# Reading the interface of a minibinder for a tail fiber assembly protein

The target is a tail fiber assembly protein, or possibly one domain of it.

Target sequence: MGTLRHYKNFVNYTPERTKENADLLDHGVGFSKDENGNDWYELRKTFREDTWKLVYAKDGSVIQCEQDVQELAVQGSAGVIELEEIPAEYSRYNMVQWWWDGEKLTWYPRYFEHKKAQLISIASKKIEQYLDFIDLGEDGFEDLLHAWRSYRLAVYKVDLSVLPFYDWPEQPET

Starting binder, 70 residues: MRFRLDADDDDDDNVGLKILREIAGPHFDEFIEELKEKGYEDELPDDVVIELLQRARKKYVETERKFLGR

Structure prediction before any mutation:
Amino acid sequence: MGTLRHYKNFVNYTPERTKENADLLDHGVGFSKDENGNDWYELRKTFREDTWKLVYAKDGSVIQCEQDVQELAVQGSAGVIELEEIPAEYSRYNMVQWWWDGEKLTWYPRYFEHKKAQLISIASKKIEQYLDFIDLGEDGFEDLLHAWRSYRLAVYKVDLSVLPFYDWPEQPET
Amino acid sequence: MRFRLDADDDDDDNVGLKILREIAGPHFDEFIEELKEKGYEDELPDDVVIELLQRARKKYVETERKFLGR
Repeated sequence: MGTLRHYKNFVNYTPERTKENADLLDHGVGFSKDENGNDWYELRKTFREDTWKLVYAKDGSVIQCEQDVQELAVQGSAGVIELEEIPAEYSRYNMVQWWWDGEKLTWYPRYFEHKKAQLISIASKKIEQYLDFIDLGEDGFEDLLHAWRSYRLAVYKVDLSVLPFYDWPEQPET
Repeated sequence: MRFRLDADDDDDDNVGLKILREIAGPHFDEFIEELKEKGYEDELPDDVVIELLQRARKKYVETERKFLGR
């Protein structure tokens, strides 16, 4: 994957007022510069048209990845990378599953781990609820309790060593 | 990216909310109220986050173009 340029650690700042930026400043438009003092509005003039521009958050999450620099909103706490190509699987519709890992744009392990943790939490709440009902003498919840315990165990056993992962166990019906 | 209405936007794990605040600028509260009116109270589904950030970016870019004279 060909990285052409990488601009790190953008921060917001207020530039010196000029004729060119006066209207932006007067209307509260944010300005940003990277760690080397490169202003975003000046930098975006220099990118090739046929490359991808990846904007990533401090944790590596994809903020945007576009070819047209005029579609980018680069504000503080971001990095910007110019890439000759991106993985074919990437799109605007799955960008939350991707990150910049320090070397490449790839599947984001924390997205999948967070989803796994969320499903386990949902199951644990169901299990706790049904145990409370059974403890209070309510009938009809033992099969649901068993189903949700089986579901939670199945989710716990999911192996995320190979990404992407989409074969999540089916949740019990209530 | 994680987007939680029920957590602080300075939480390192709440990346989506942080990005919305940075991109939406003065419109941030408007987007938050829209989400609450639609009944969201905690973590947003992925498709909602994607659509929300696309709208915020579009509004930001439109503001830029207006004041750059383009």

The site on the target includes a helical patch at Asp23, Leu24 and His27, a strand carrying Ile63 and Gln64, and a largely hydrophobic patch at Tyr93, Met95 and Val96. The binder meets it mainly through its third helix, with help from the first.

Every structure here is a model, and every binding outcome is computed from such models rather than measured. Each trial makes swaps in the best binder so far, called the parent sequence.

## Trial 1: Arg57 to Glu, Thr63 to Ser

Both lie on helix 3. Arg57 hydrogen-bonds to the backbone of target Ile63 and rests against target Gln64, while Thr63 grazes target Val29. Computed binding goes down sharply, and the parent stays. The variant has no reliable placement. Glutamate cannot replace arginine as a hydrogen-bond donor, a plausible cause, though the two swaps are not separated.

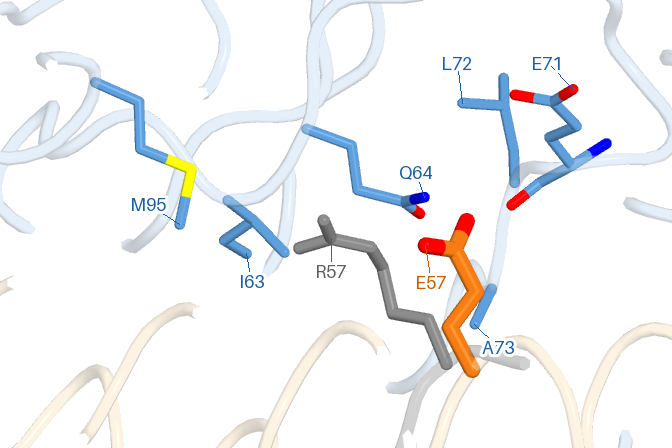
Arg57 to Glu, overlaid on the parent's pose, with the old side chain gray, the new one orange and target residues including Ile63 and Gln64 blue. Throughout, dashed lines are the polar contacts of just the one model drawn; a bond that most other predictions lack is treated as absent in the text.

## Trial 2: Glu43 to Met, Ile50 to Thr

Loop residue Glu43 brushes target Gln118, and Ile50, on helix 3, sits against target Tyr93 and Val96. The pair is predicted to destabilize the complex and is dropped. The pose becomes uncertain. Small, polar threonine may cover the hydrophobic patch poorly, but Met43 could also contribute.

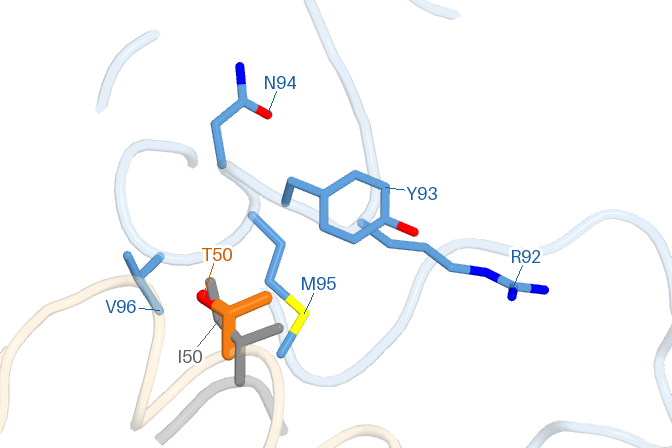
Ile50 to Thr beside target Tyr93, Met95 and Val96.

## Trial 3: Glu41 to Thr

Glu41 lies in a loop and makes no lasting target contact. The swap is expected to enhance affinity and enters the parent sequence. Threonine also stays clear of the target, although binder Glu22 now meets target Gly76. The contacts offer no clear explanation.

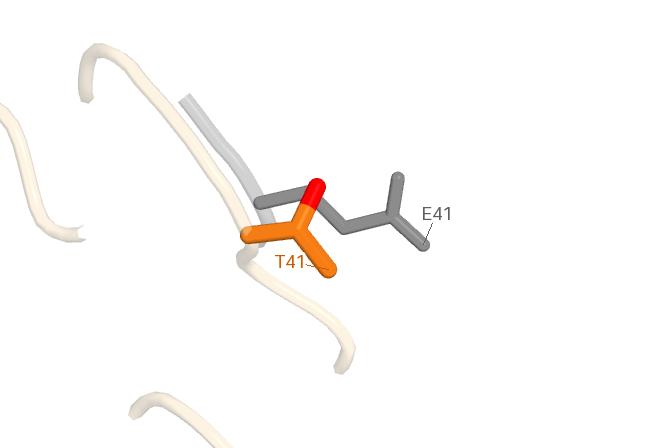
Glu41 to Thr, with no target residue close enough to draw.

## Trial 4: Arg65 to Ser, Phe67 to Asn

Near the end of helix 3, Arg65 lightly touches target Asp68, Gln70 and Glu71, while Phe67 lies against target Asp23, Leu24 and His27. This variant is predicted to bind much more weakly and is discarded. No dependable pose emerges. Losing the aromatic ring, the positive charge near acidic residues, or both could be responsible.

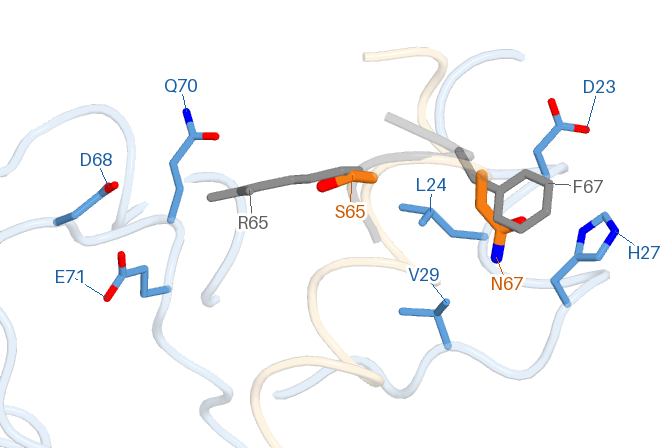
Phe67 to Asn and Arg65 to Ser, overlaid on the parent's pose near target Leu24, His27 and Glu71.

## Trial 5: Phe67 to Tyr

Here Phe67, resting on target Asp23, Leu24 and His27, changes alone. Computed binding goes up, so Tyr67 is carried forward. It keeps all three neighbors and adds a hydrogen bond to His27. The likely advantage is a polar contact gained without giving up the ring.

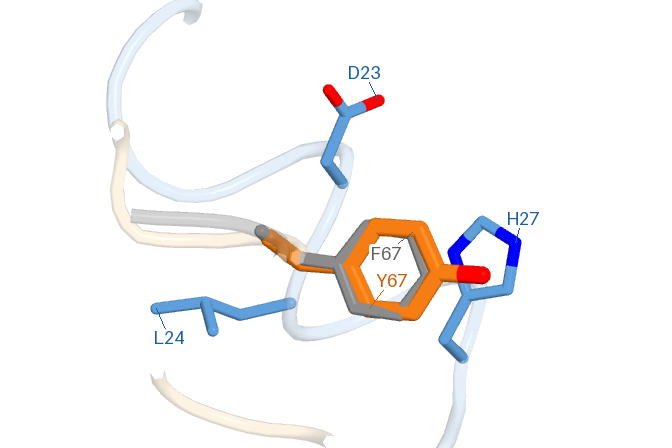
Phe67 to Tyr beside target Asp23, Leu24 and His27.

## Trial 6: Val15 to Lys, Gln54 to Trp

Val15, on helix 1, contacts target Asp59, and Gln54, on helix 3, skims target Arg92. Together the swaps are expected to reduce affinity greatly, and neither is kept. Yet Lys15 forms a salt bridge with Asp59, and Trp54 leans on Arg92. Binder Arg57 loses a salt bridge to target Glu71 but gains a backbone hydrogen bond to target Ile63. These mixed changes do not explain so large a drop.

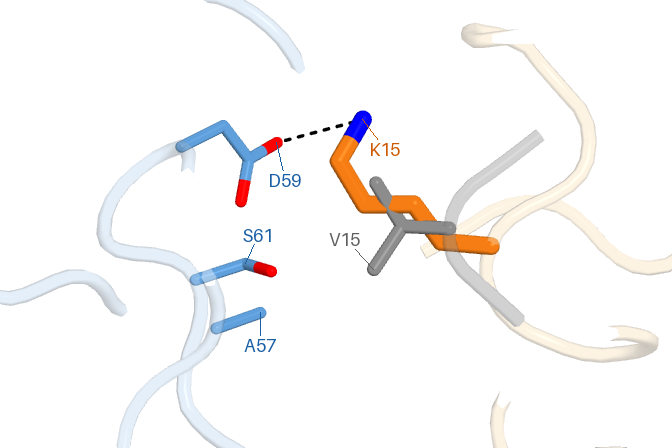
Val15 to Lys near target Ala57, Asp59 and Ser61.

## Trial 7: Arg2 to Tyr, Tyr67 to Phe

Arg2, in the N-terminal loop, hydrogen-bonds to target His114, as Tyr67 does to target His27. The variant is inferior by the score, and the parent stands. Both new rings retain the packing, but both hydrogen bonds vanish. Trial 5 suggests that removing the Tyr67 hydroxyl accounts for at least part of the loss.

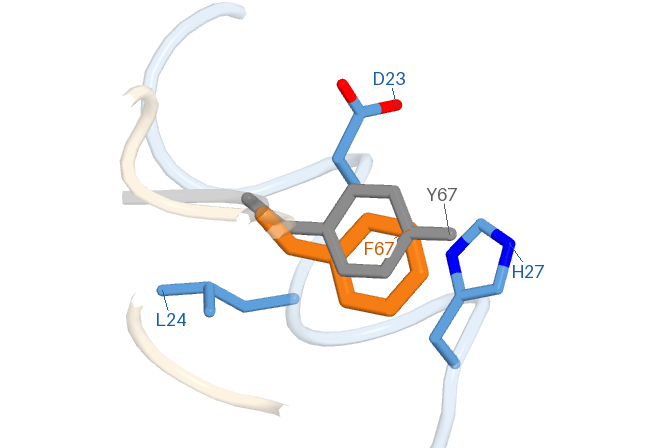
Tyr67 to Phe beside target Asp23, Leu24 and His27.

## Trial 8: Ile50 to Phe

Ile50 nestles against target Tyr93 and Val96. With phenylalanine, the binder is predicted to bind more weakly, so isoleucine remains. The ring contacts target Met95 and Val96 but leaves Tyr93. Binder Asp46 also loses its hydrogen bond to target Tyr111, and binder Ile23 its packing on target Ala73. The extra bulk probably shifts the fit.

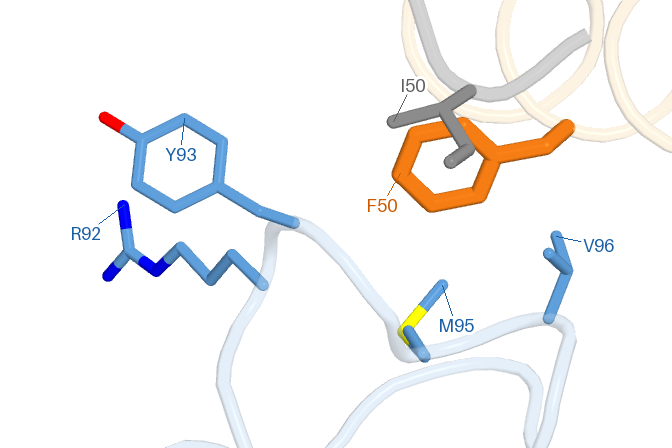
Ile50 to Phe near target Tyr93, Met95 and Val96.

## Trial 9: Tyr67 to Arg

Tyr67 covers target Asp23, Leu24 and His27, hydrogen-bonding to the last. The swap is predicted to destabilize the complex severely and is rejected. The model cannot place the binder with confidence. Arginine might in principle pair with Asp23, but this patch appears to prefer an aromatic ring.

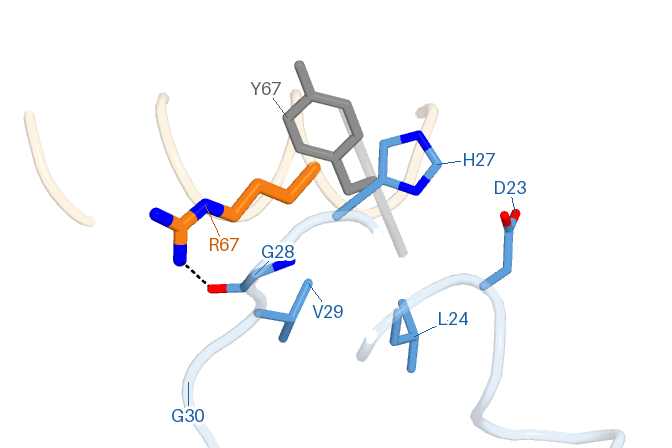
Tyr67 to Arg near target Asp23, Leu24 and His27.

## Trial 10: Glu22 to Asp, Gln54 to His

Glu22, on helix 1, lies against target Gln75, and Gln54 just reaches target Arg92. The variant is predicted to bind more tightly and becomes the parent sequence. Asp22 contacts both Gln75 and target Gly76, while His54 still only grazes Arg92. Binder Arg57 no longer sits close to that like-charged arginine. A snugger fit or reduced repulsion may help, but neither swap can be credited alone.

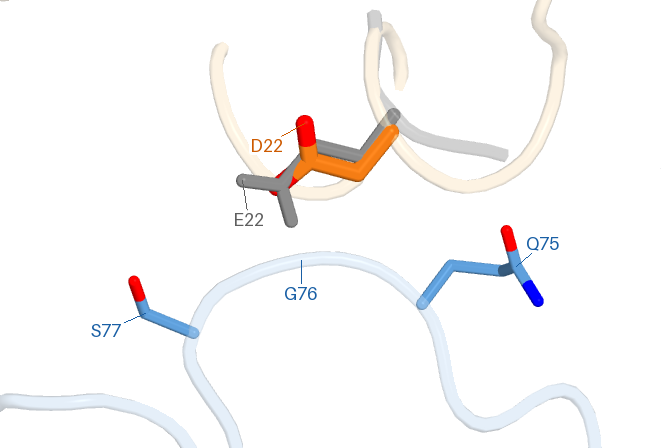
Glu22 to Asp beside target Gln75, Gly76 and Ser77.

## Trial 11: Lys18 to Gln

Lys18, on helix 1, has no regular target partner. Computed binding stays about level, and the parent is retained. Glutamine brushes target Lys58, apparently too lightly to matter.

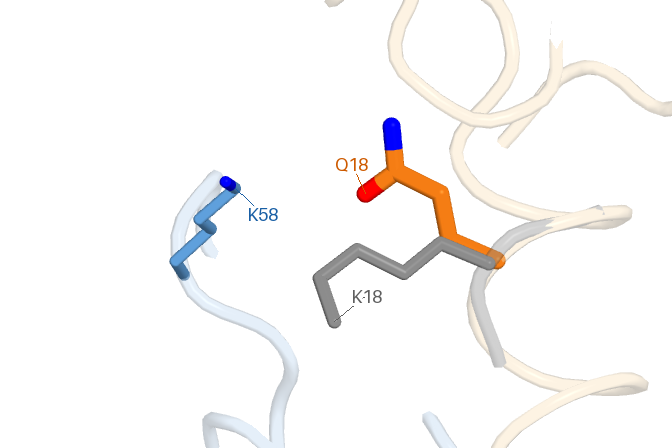
Lys18 to Gln near target Lys58.

## Trial 12: Lys38 to Arg

Lys38 sits on helix 2 without a steady target contact. Expected affinity hardly moves, and the swap is not adopted. Arginine preserves the charge and likewise finds no partner.

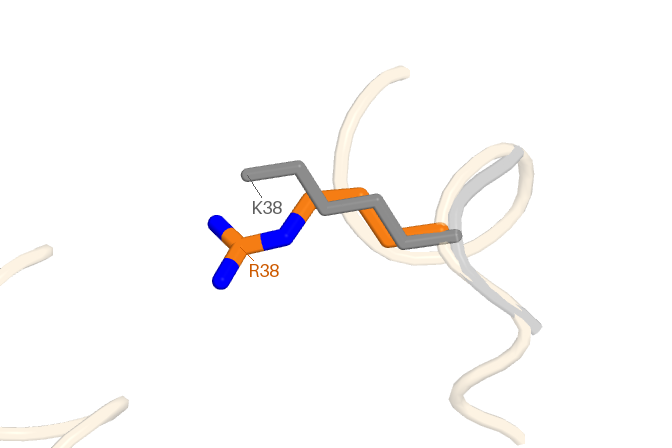
Lys38 to Arg, with no target residue near enough to show.

## Trial 13: Asp46 to Met, Thr63 to Lys

Asp46, early in helix 3, touches target Val96 and hydrogen-bonds to target Tyr111, while Thr63 skims target Val29. The result is far inferior by the score and is set aside. Its placement is unreliable. Methionine would forfeit the aspartate's hydrogen bond, though a long, charged lysine near Val29 could also be at fault.

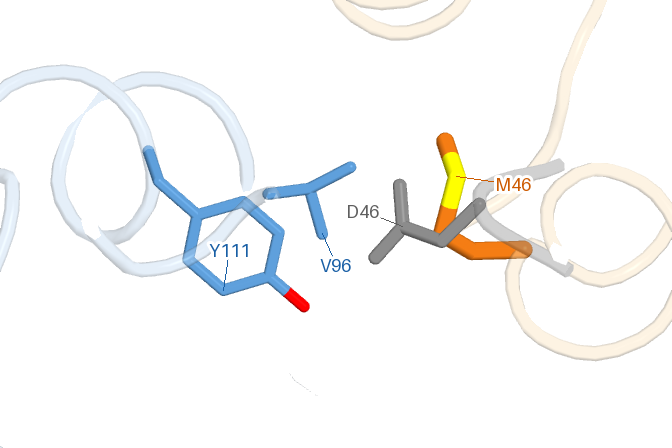
Asp46 to Met beside target Val96 and Tyr111.

## Trial 14: Lys58 to Glu

Binder Lys58, on helix 3, makes no persistent target contact. Reversing its charge leaves predicted stability about the same, and the parent stays. Glu58 does form a salt bridge with target Arg92, and binder His54 gains a hydrogen bond to that residue's backbone. Surface charge pairs often yield little, which may apply here.

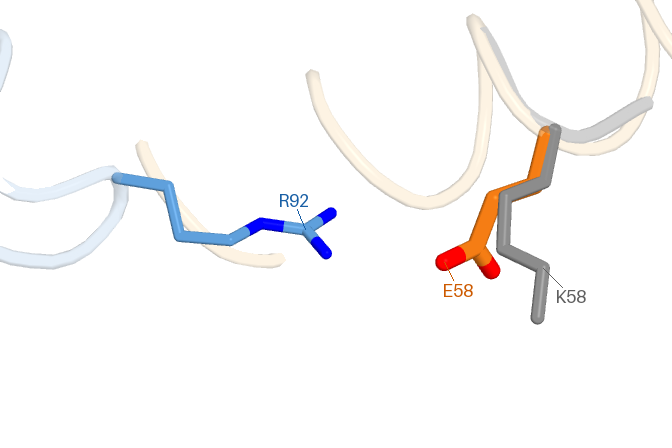
Lys58 to Glu beside target Arg92.

## Trial 15: Gly69 to Asn

Gly69, in the C-terminal loop, does not steadily touch the target. The variant is roughly equal by the score and is not carried forward. Asparagine finds no partner either, and binder Glu43 settles against target His114 to no evident benefit.

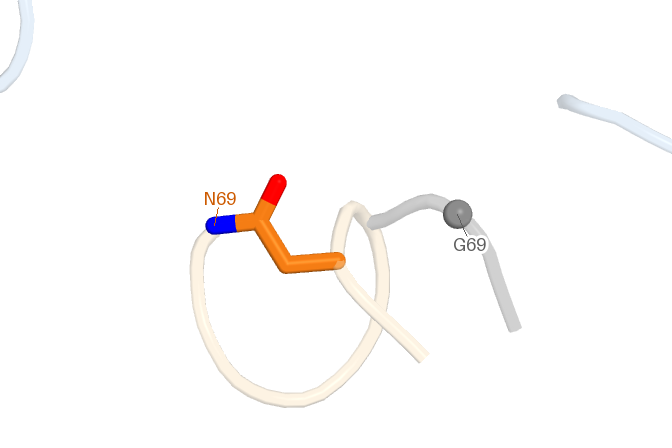
Gly69 to Asn, with no target residue within drawing range.

## Trial 16: Ile23 to Phe

Ile23, on helix 1, lightly touches target Ile63, Ala73 and Gln75. Computed binding is essentially unchanged, so isoleucine is kept. Phenylalanine packs more fully against all three, but binder Val15 leaves target Asp59 and binder Asp22 leaves target Gly76. Gains and losses may cancel.

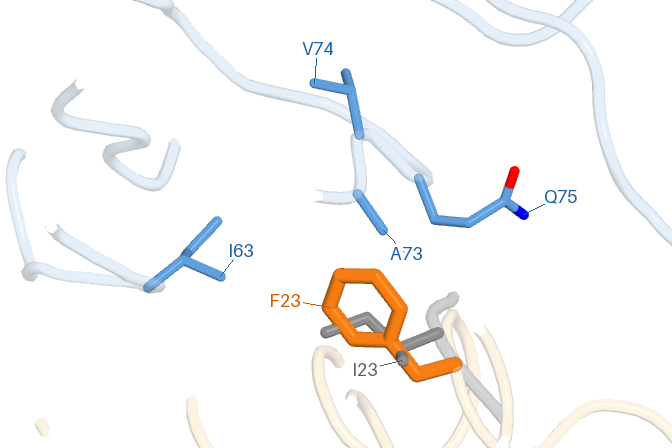
Ile23 to Phe beside target Ile63, Ala73 and Gln75.

## What this target wants from a binder

The best design comes from trial 10. It carries Asp22, Thr41, His54 and Tyr67, and is predicted to bind far more tightly than the starting binder, with a confidently modeled interface.

Final sequence: MRFRLDADDDDDDNVGLKILRDIAGPHFDEFIEELKEKGYTDELPDDVVIELLHRARKKYVETERKYLGR

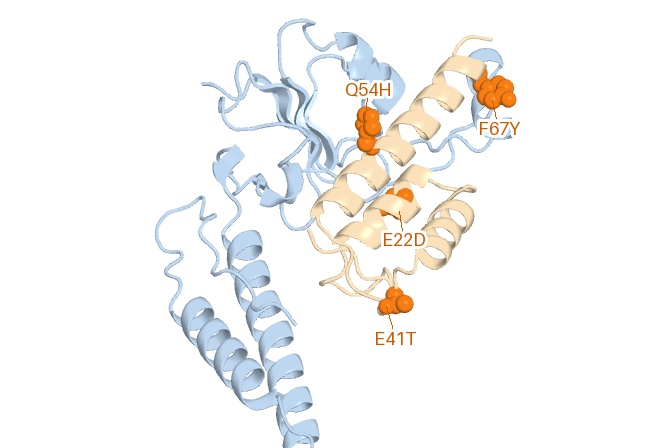
The whole final complex, with the target pale blue, the binder pale orange and side chains that differ from the start as orange spheres.

The predictions favor an interface carried by helix 3. Binder position 67 suits an aromatic ring against target Leu24, ideally tyrosine for its hydrogen bond to target His27. Position 50 suits a medium-sized hydrophobe such as isoleucine on target Tyr93, Met95 and Val96. Binder Asp46 and Arg57, which hydrogen-bond to target Tyr111 and the target Ile63 backbone, look worth keeping, though each changes only in a paired swap.

Binder Tyr60 hydrogen-bonds to target Tyr41 and Gln75, and binder Glu64 pairs with target Arg44, but no trial tests either. At the margins, the predictions favor Thr41 and the combination of Asp22 with His54.

They argue against arginine at binder position 67, phenylalanine at 50, and combining Lys15 with Trp54. Extra salt bridges or packing do not by themselves ensure better predicted binding.